The target was the intracellular sulfur oxidation protein DsrR from Gammaproteobacteria.

Target sequence: MFKVTPAAAEQVRNAAKQGGTEGMALRLAAQKHADDTYDYRMGFDEASEDDIRITSKGIEIVMAPEYVPLLDNTTLDFVQLDDGDAQFVFINPDDANYTPPAN

Starting binder sequence: MIEVIRKKKKKFIVVILRDPDTDRYYQLTIKEIGDKLKVILSILRVSKGGTPTIQFIFIEAKSVEEAIEKAKEIIEEVKKENQ

Modelled complex:
């Protein structure tokens, strides 16, 4: 099941306040390539009737059914990278680009 | 060339941009606040050997067309940095 950490949830709420999208859902989509790398898409949207809806840490998450299997083992986090800026990261062990934390 | 593939309008506007060179998709969520449009652009960053990340970039614009043009410029700049 797709999950959001508390840090990611806080940053999503902060972005919604800044962008005026409070109360909207967070839409997720993914594409898996033949080399097992993934591309992700994330943004504020309203839920559609056909969406799968997940609530994690108070964030309403929506995705089309086709993306559920691709994101089933994925966690959205918000972390400070080595060179300074905090960014949303996709913790997905199935993604060939995913590099686990050093320790 | 980045192209608009979806545009939905209600209390807000969602625009999906596709880069045909990379087959990547970017989302804008646009909301009118006062006499300005507030825009959230979601940028996927993928570097060689690096975990994929998304950054929200906040844009102000006077029109939907201006919002899309600013987003395209930012996407092109990010693509160069990811090289």
């Amino acid at each position: 099941m797709f999950k959001v950490t508390p840090a990611a949830a806080e940053q999503v709420r902060n972005a919604a306040k800044q962008g005026g999208t409070e109360g909207m859902a967070l839409r997720l989509a993914a594409q898996k390539h033949a080399d097992d790398t993934y591309d992700y898409r994330m943004g504020f949207d309203e839920a559609s009737e056909d969406d799968i809806r997940i609530t994690s840490k108070g964030i309403e998450i929506v995705m089309a059914p086709e993306y559920v299997p691709l994101l089933d083992n994925t966690t959205l986090d918000f972390v400070q990278l080595d060179d300074g800026d905090a960014q949303f990261v996709f913790i997905n062990p199935d993604d060939a680009n995913y590099t686990p934390p050093a320790n | 060339m980045i192209e608009v593939i979806r545009k939905k309008k209600k209390k807000f506007i969602v625009v999906i941009l596709r880069d045909p060179d990379t087959d990547r998709y970017y989302q804008l969520t646009i909301k009118e606040i006062g006499d300005k449009l507030k825009v959230i652009l979601s940028i996927l960053r993928v570097s060689k050997g690096g975990t994929p990340t998304i950054q929200f970039i906040f844009i102000e614009a006077k029109s939907v067309e201006e919002a899309i043009e600013k987003a395209k410029e930012i996407i092109e700049e990010v693509k160069k940095e990811n090289q």

All structures were predicted, and the binding outcomes were computed from their interfaces rather than measured.

The interaction made by the I16→Y/Y25→R/F56→M/F58→R variant was predicted to lose much strength against the starting design, which remained the running best. In the binder's fourth strand, M56 no longer reached target A15, and R58 only grazed Q18 where phenylalanine had covered the helical A15, Q18 and G19. Binder Y16 gained a hydrogen bond to target D45 and R25 lay against target R41, but polar contacts with target E46 and Q31 were lost elsewhere. Poorer coverage of the helix may have contributed, although the mutations could not be separated.

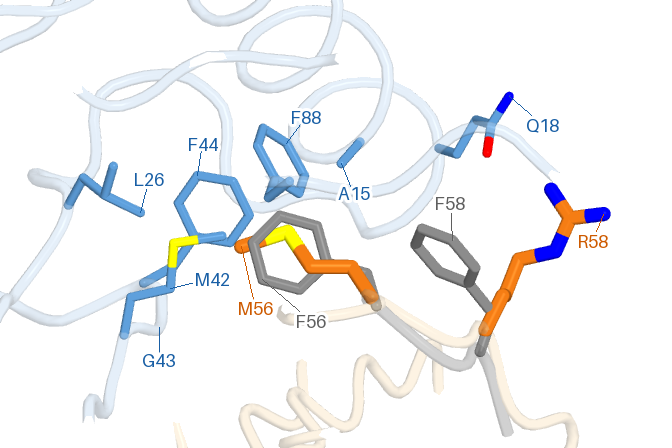
Binder F56→M and F58→R near target A15, Q18, M42, F44 and F88, with old side chains in gray, new ones in orange and target residues in blue. Throughout, dashed lines are the polar contacts of just the one model drawn; only those that persist from model to model count as bonds in the text.

With F58→T alone, the binder was predicted to bind more weakly than the running best. Threonine scarcely reached target Q18 and left A15 and G19 uncovered. Alanine and glycine leave a shallow surface on a helix, which a broad ring probably covered better than a short, branched side chain could.

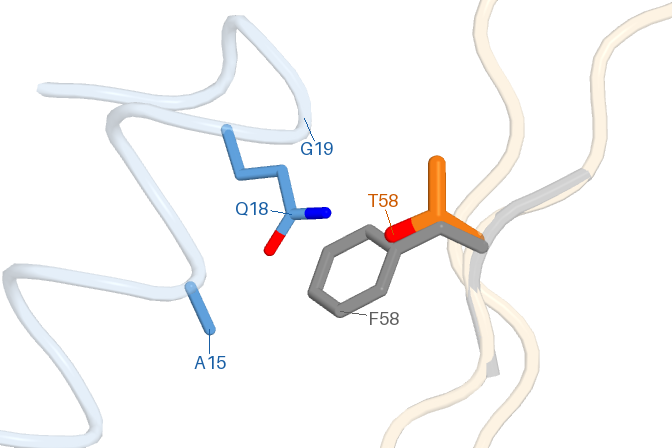
Binder F58→T with target A15, Q18 and G19.

Under F12→W, predicted recognition of the target continued essentially unaltered, and the mutation was not kept. In the first strand, tryptophan retained packing on target M24 and E46, exchanged D45 for T21 and formed a hydrogen bond to the G20 backbone. Binder K31 lost its own bond to G20, and binder K10 its salt bridge to E46, so gains and losses may have cancelled.

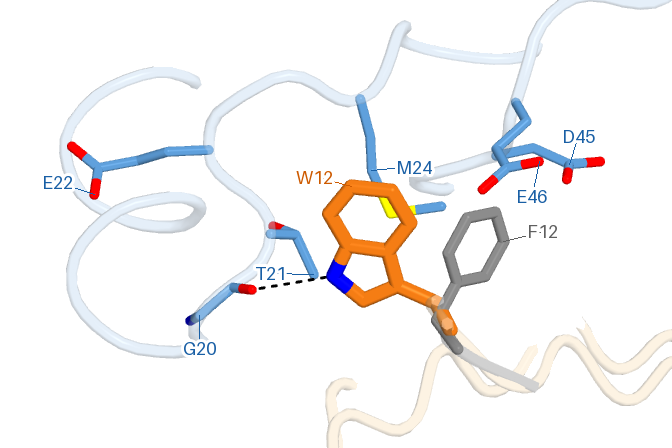
Binder F12→W with target G20, T21, M24, D45 and E46.

The K31→R variant kept the computed strength of the running best and was set aside. At this second-strand position, arginine made the same hydrogen bond to the target G20 backbone as lysine had. Either long, basic donor apparently sufficed.

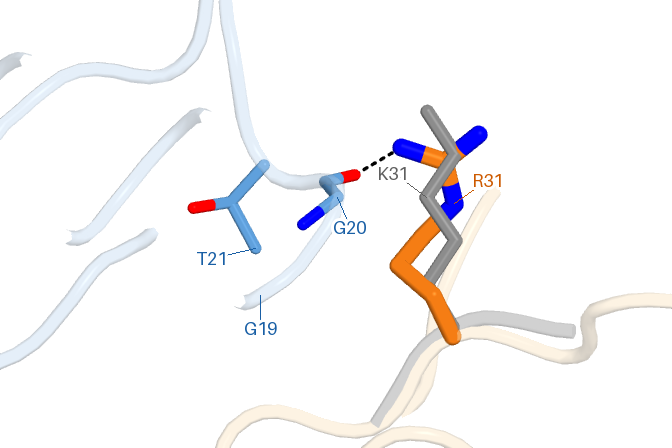
Binder K31→R with target G19, G20 and T21.

Evaluation of F58→Q gave a binder expected to bind more weakly than the running best. Glutamine packed and hydrogen-bonded against target Q18 but, like threonine and arginine, missed A15 and G19. An exposed hydrogen bond competes with water, and this one seemingly could not repay the loss of the ring's nonpolar coverage.

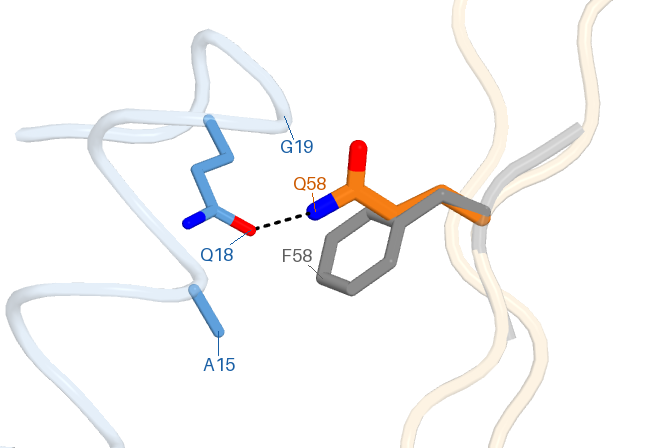
Binder F58→Q with target A15, Q18 and G19.

When K10→E was made, modelled recognition stayed about the same, and lysine was retained. The reversal of charge in this binder loop removed the salt bridge to target E46 and left no stable contact. The bridge therefore appeared to contribute little.

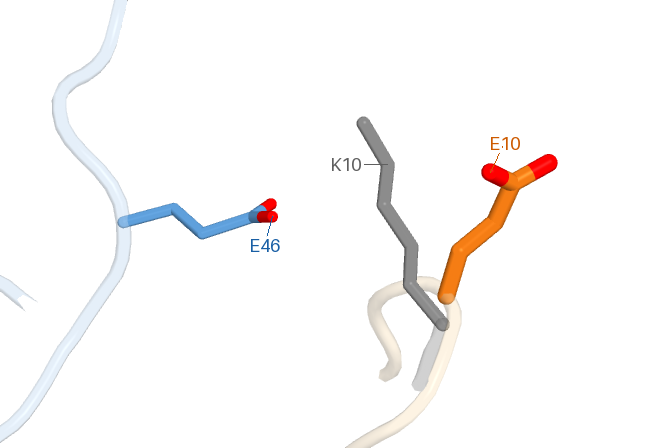
Binder K10→E with target E46.

The interaction made by the Q27→H variant gained predicted strength, and this design became the running best. Histidine in the second strand preserved glutamine's hydrogen bond to the target F44 backbone and its packing on G43, while shifting from R41 toward M42. Binder Y25 now packed on target R41. A flat, rigid ring may have fitted closely over the glycine while still supplying a polar partner for the backbone.

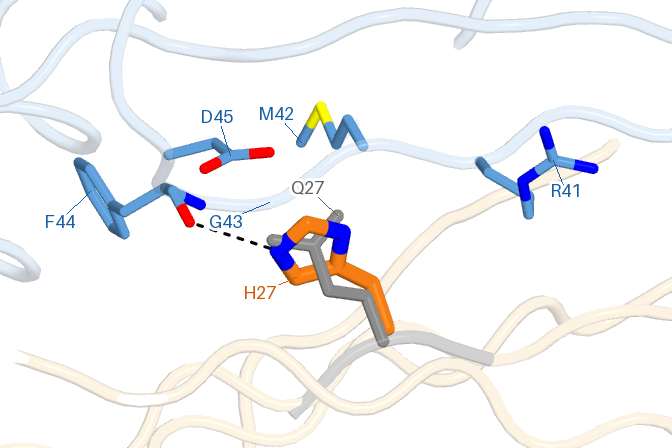
Binder Q27→H with target R41, M42, G43 and F44.

The binder carrying K9→R was predicted to bind as strongly as the running best and was not adopted. The loop lysine had made no lasting contact, whereas arginine formed a salt bridge with target D45 and rested on E46. It also approached the like-charged target R27, and binder V14 and T29 lost packing on target D45 and M24, respectively, which perhaps offset the gain.

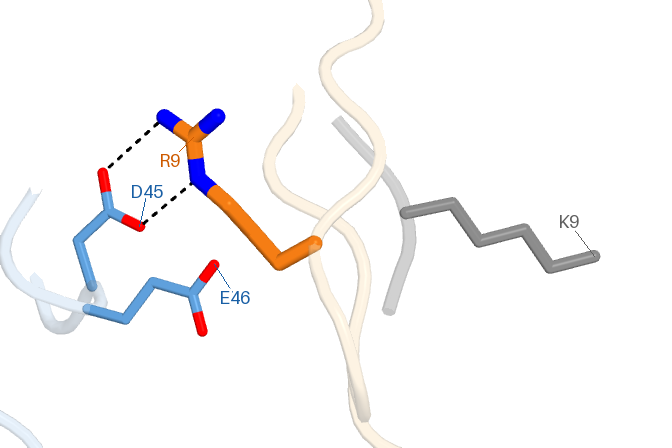
Binder K9→R with target D45 and E46.

With K10→P/V14→T/R24→F/L44→Q, predicted recognition deteriorated, and the set was discarded. Binder P10 lost contact with target E46, and T14 only brushed D45. Binder F24 still packed on target D39 but could not replace arginine's salt bridge, while Q44 in the third strand hardly touched that residue. Loosening around D39 was a plausible cause, though no single mutation could be blamed.

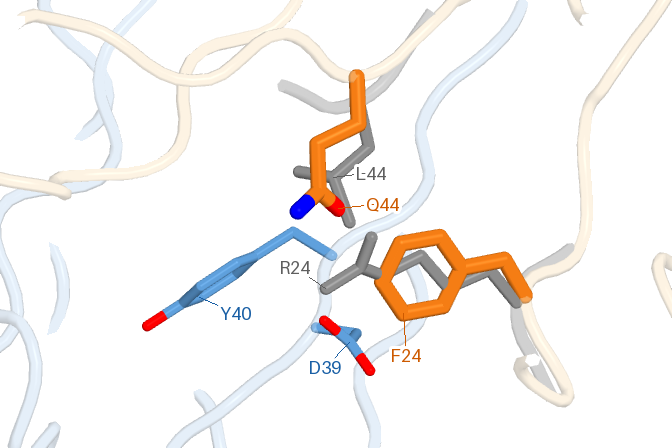
Binder L44→Q and R24→F with target D39 and Y40.

The H27→V variant lost computed strength against the running best, so histidine stayed. Valine made only glancing contact with target R41, M42 and G43, and its side chain could not hydrogen-bond to the F44 backbone. Together with the glutamine result, this suggested that the position needed both reach and a polar group.

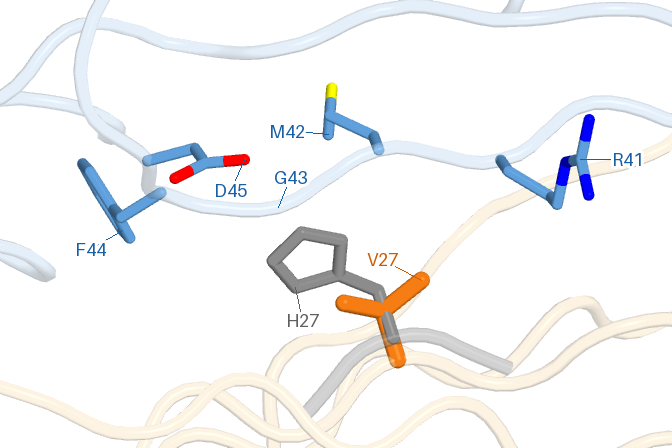
Binder H27→V with target R41, M42, G43 and F44.

Evaluated next, L44→S was expected to bind about as strongly as the running best and was not carried forward. Serine traded leucine's packing on target D39 for a hydrogen bond to the Y40 backbone, and binder R24 also ceased to pack on D39. A hydrophobic side chain thus seemed dispensable here, at least when a backbone bond replaced it.

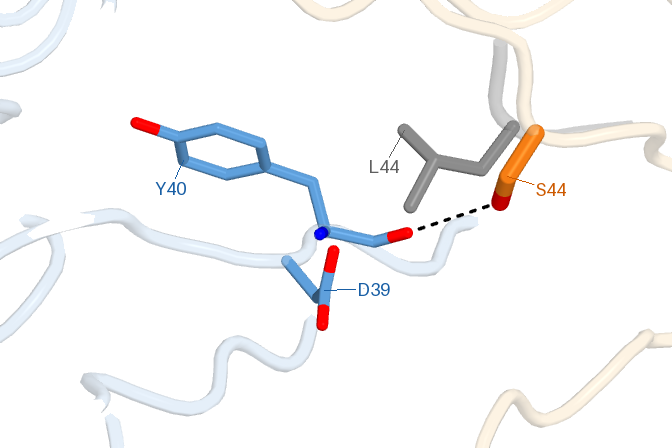
Binder L44→S with target D39 and Y40.

On introduction of M1→G/L44→F/S47→D/T51→Y, modelled recognition improved, and all four mutations entered the running best. In the fourth strand, binder T51 had only skimmed the target, whereas Y51 packed on L81, V89 and Y98 and hydrogen-bonded to the T99 backbone. Binder F44 extended leucine's contact from target D39 to Y40, and binder V46 came to rest on N97. Neither G1 nor D47 of the binder made a persistent contact. The added aromatic surface was the likeliest explanation, but no variant isolated it.

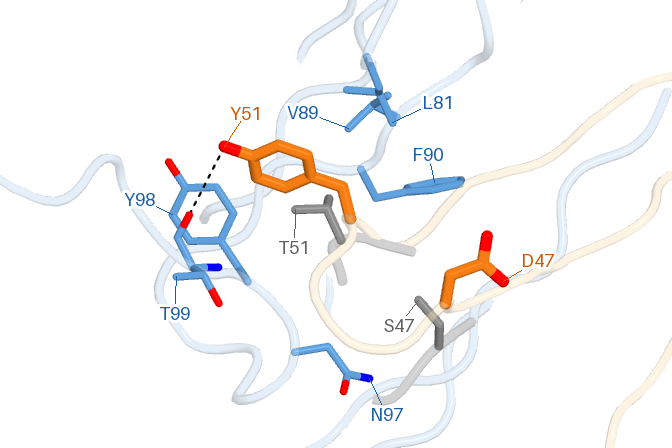
Binder T51→Y and S47→D with target L81, V89, N97, Y98 and T99.

The T53→V variant gained predicted strength over the running best and replaced it. Exchanging a hydroxyl for a methyl in the fourth strand removed a hydrogen bond to target Q87 but gave packing on Q87 and V89, and binder P52 gained packing on target F90. Valine has nearly the shape of threonine, so the benefit probably came from a more nonpolar surface beside V89.

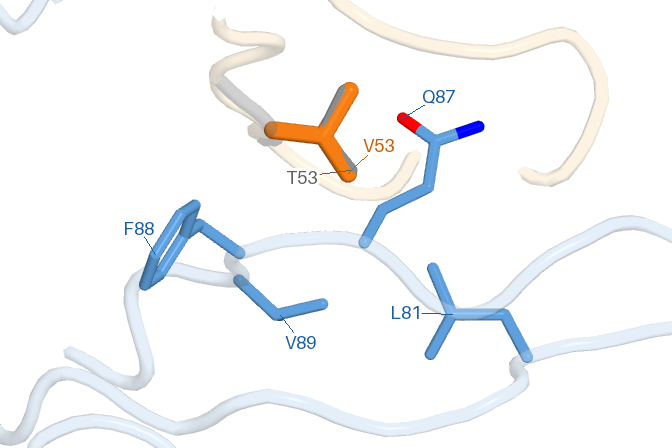
Binder T53→V with target L81, Q87, F88 and V89.

With V46→I, the binder was computed to bind as strongly as the running best, and valine remained. Both side chains packed on target N97 from the third strand, and the extra carbon found no new partner.

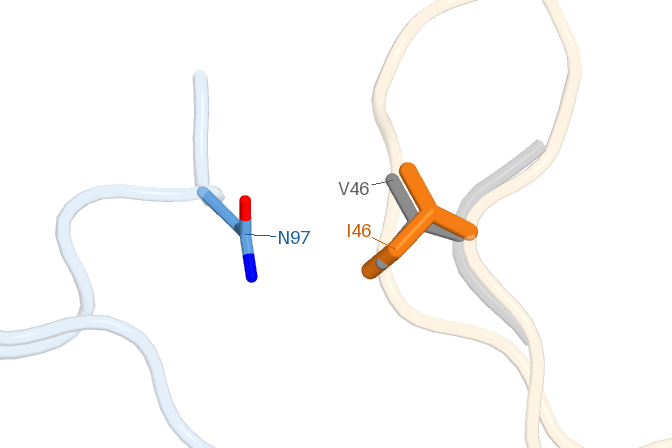
Binder V46→I with target N97.

Predicted recognition likewise held steady under I40→V, which was not retained. The shorter third-strand residue lost target T21 but still packed on G19 and F44, presumably the more useful contacts. Elsewhere, binder K8 gained a salt bridge to target D45 while nearing the like-charged R27.

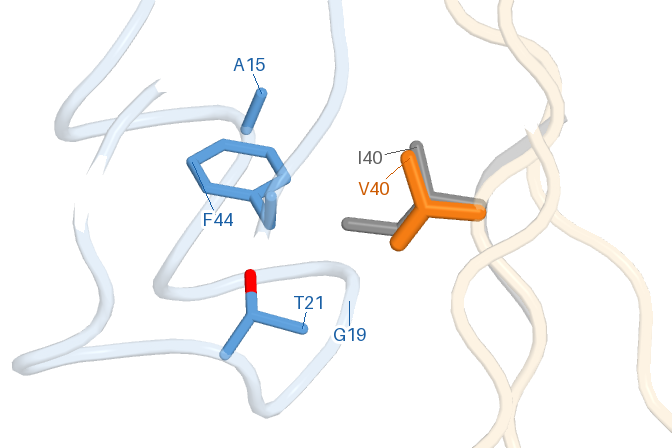
Binder I40→V with target G19, T21 and F44.

The interaction made by the R24→L/G50→N/P52→S/F58→Q variant was predicted to be far weaker than that of the running best, which stood. The variant could not be placed reliably on the target, so its contacts were unknown. The mutations removed binder R24's salt bridge to target D39, a glycine near N97, the proline that had nestled against Y40, F90 and N97, and the ring at position 58. F58→Q had already been unfavorable alone, but the share of the others was unresolved.

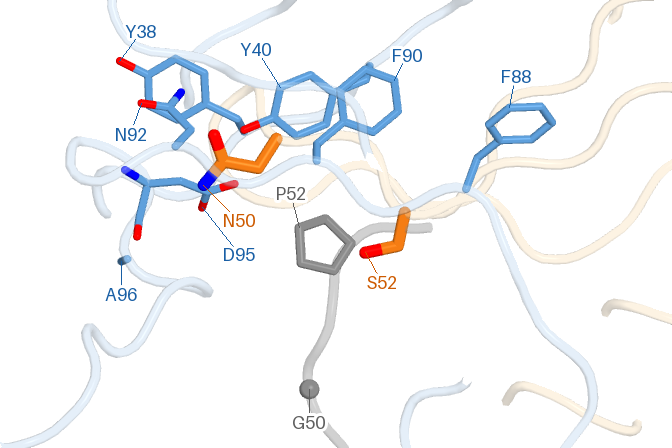
Binder P52→S and G50→N, laid onto the earlier design's pose, with target Y38, Y40, F88, F90 and D95.

The I16→V binder was expected to bind as strongly as the running best and was passed over. Isoleucine in the first strand by then made only marginal contact with target R41, so little was apparently lost when valine made none.

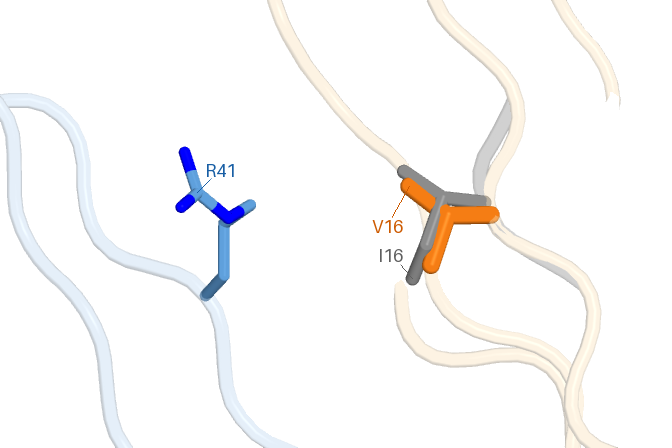
Binder I16→V with target R41.

After I54→T, modelled recognition continued about unaltered, and isoleucine was kept. Threonine lost packing on target Y40 and R41 but retained M42 and F90, along with the main-chain hydrogen bond to F88. Binder F44 gained contact with target F90 and may have compensated.

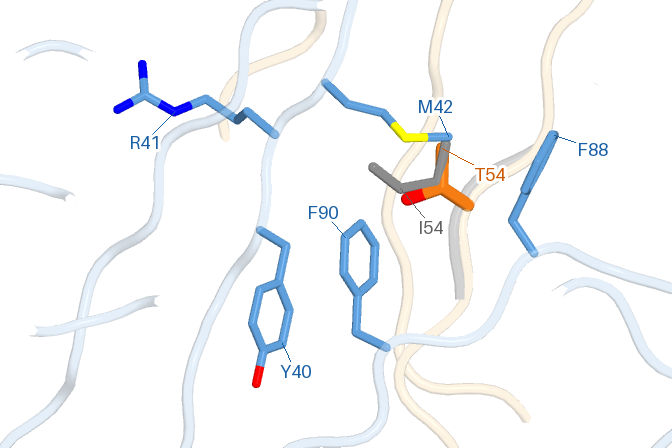
Binder I54→T with target Y40, R41, M42, F88 and F90.

The best design overall therefore carried M1→G/Q27→H/L44→F/S47→D/T51→Y/T53→V. It was predicted to bind far better than the starting design, through a confidently modelled interface.

Final binder sequence: GIEVIRKKKKKFIVVILRDPDTDRYYHLTIKEIGDKLKVILSIFRVDKGGYPVIQFIFIEAKSVEEAIEKAKEIIEEVKKENQ

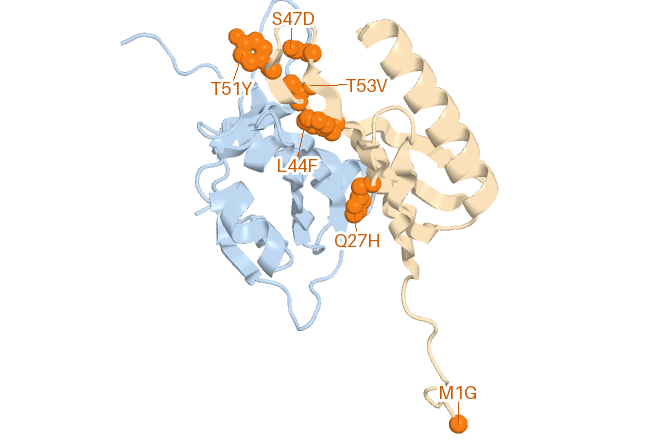
The whole final complex, with the target in pale blue, the binder in pale orange and side chains that differ from the start as orange spheres.

For this target, the predictions favored a binder whose fourth strand paired with the backbone of target F88 and F90 through positions 54 and 52 and presented a largely nonpolar face. That face comprised P52 against target Y40 and F90, valine rather than threonine at 53 beside V89, I54 or a similarly branched threonine over M42, F56 against A15, M42, F44 and F88, and F58 over A15, Q18 and G19. Aromatic residues at binder positions 44 and 51, on target Y40 and L81, were favored only as part of a group, and P52 and F56 were never varied alone.

Along target M42 to F44, the predictions favored polar side chains that met the backbone, with histidine the best of those tried at binder position 27 and the unvaried T29 and S42 making similar bonds. Binder R24 supplied a salt bridge to target D39 and was lost only in variants that fared worse, though never in isolation. Charge changes in the loop facing target D45 and E46, and conservative exchanges at binder positions 12, 16, 31, 40 and 46, made little predicted difference. The changes most clearly disfavored were replacing the ring at 58 with a polar side chain and placing a short, nonpolar one at 27.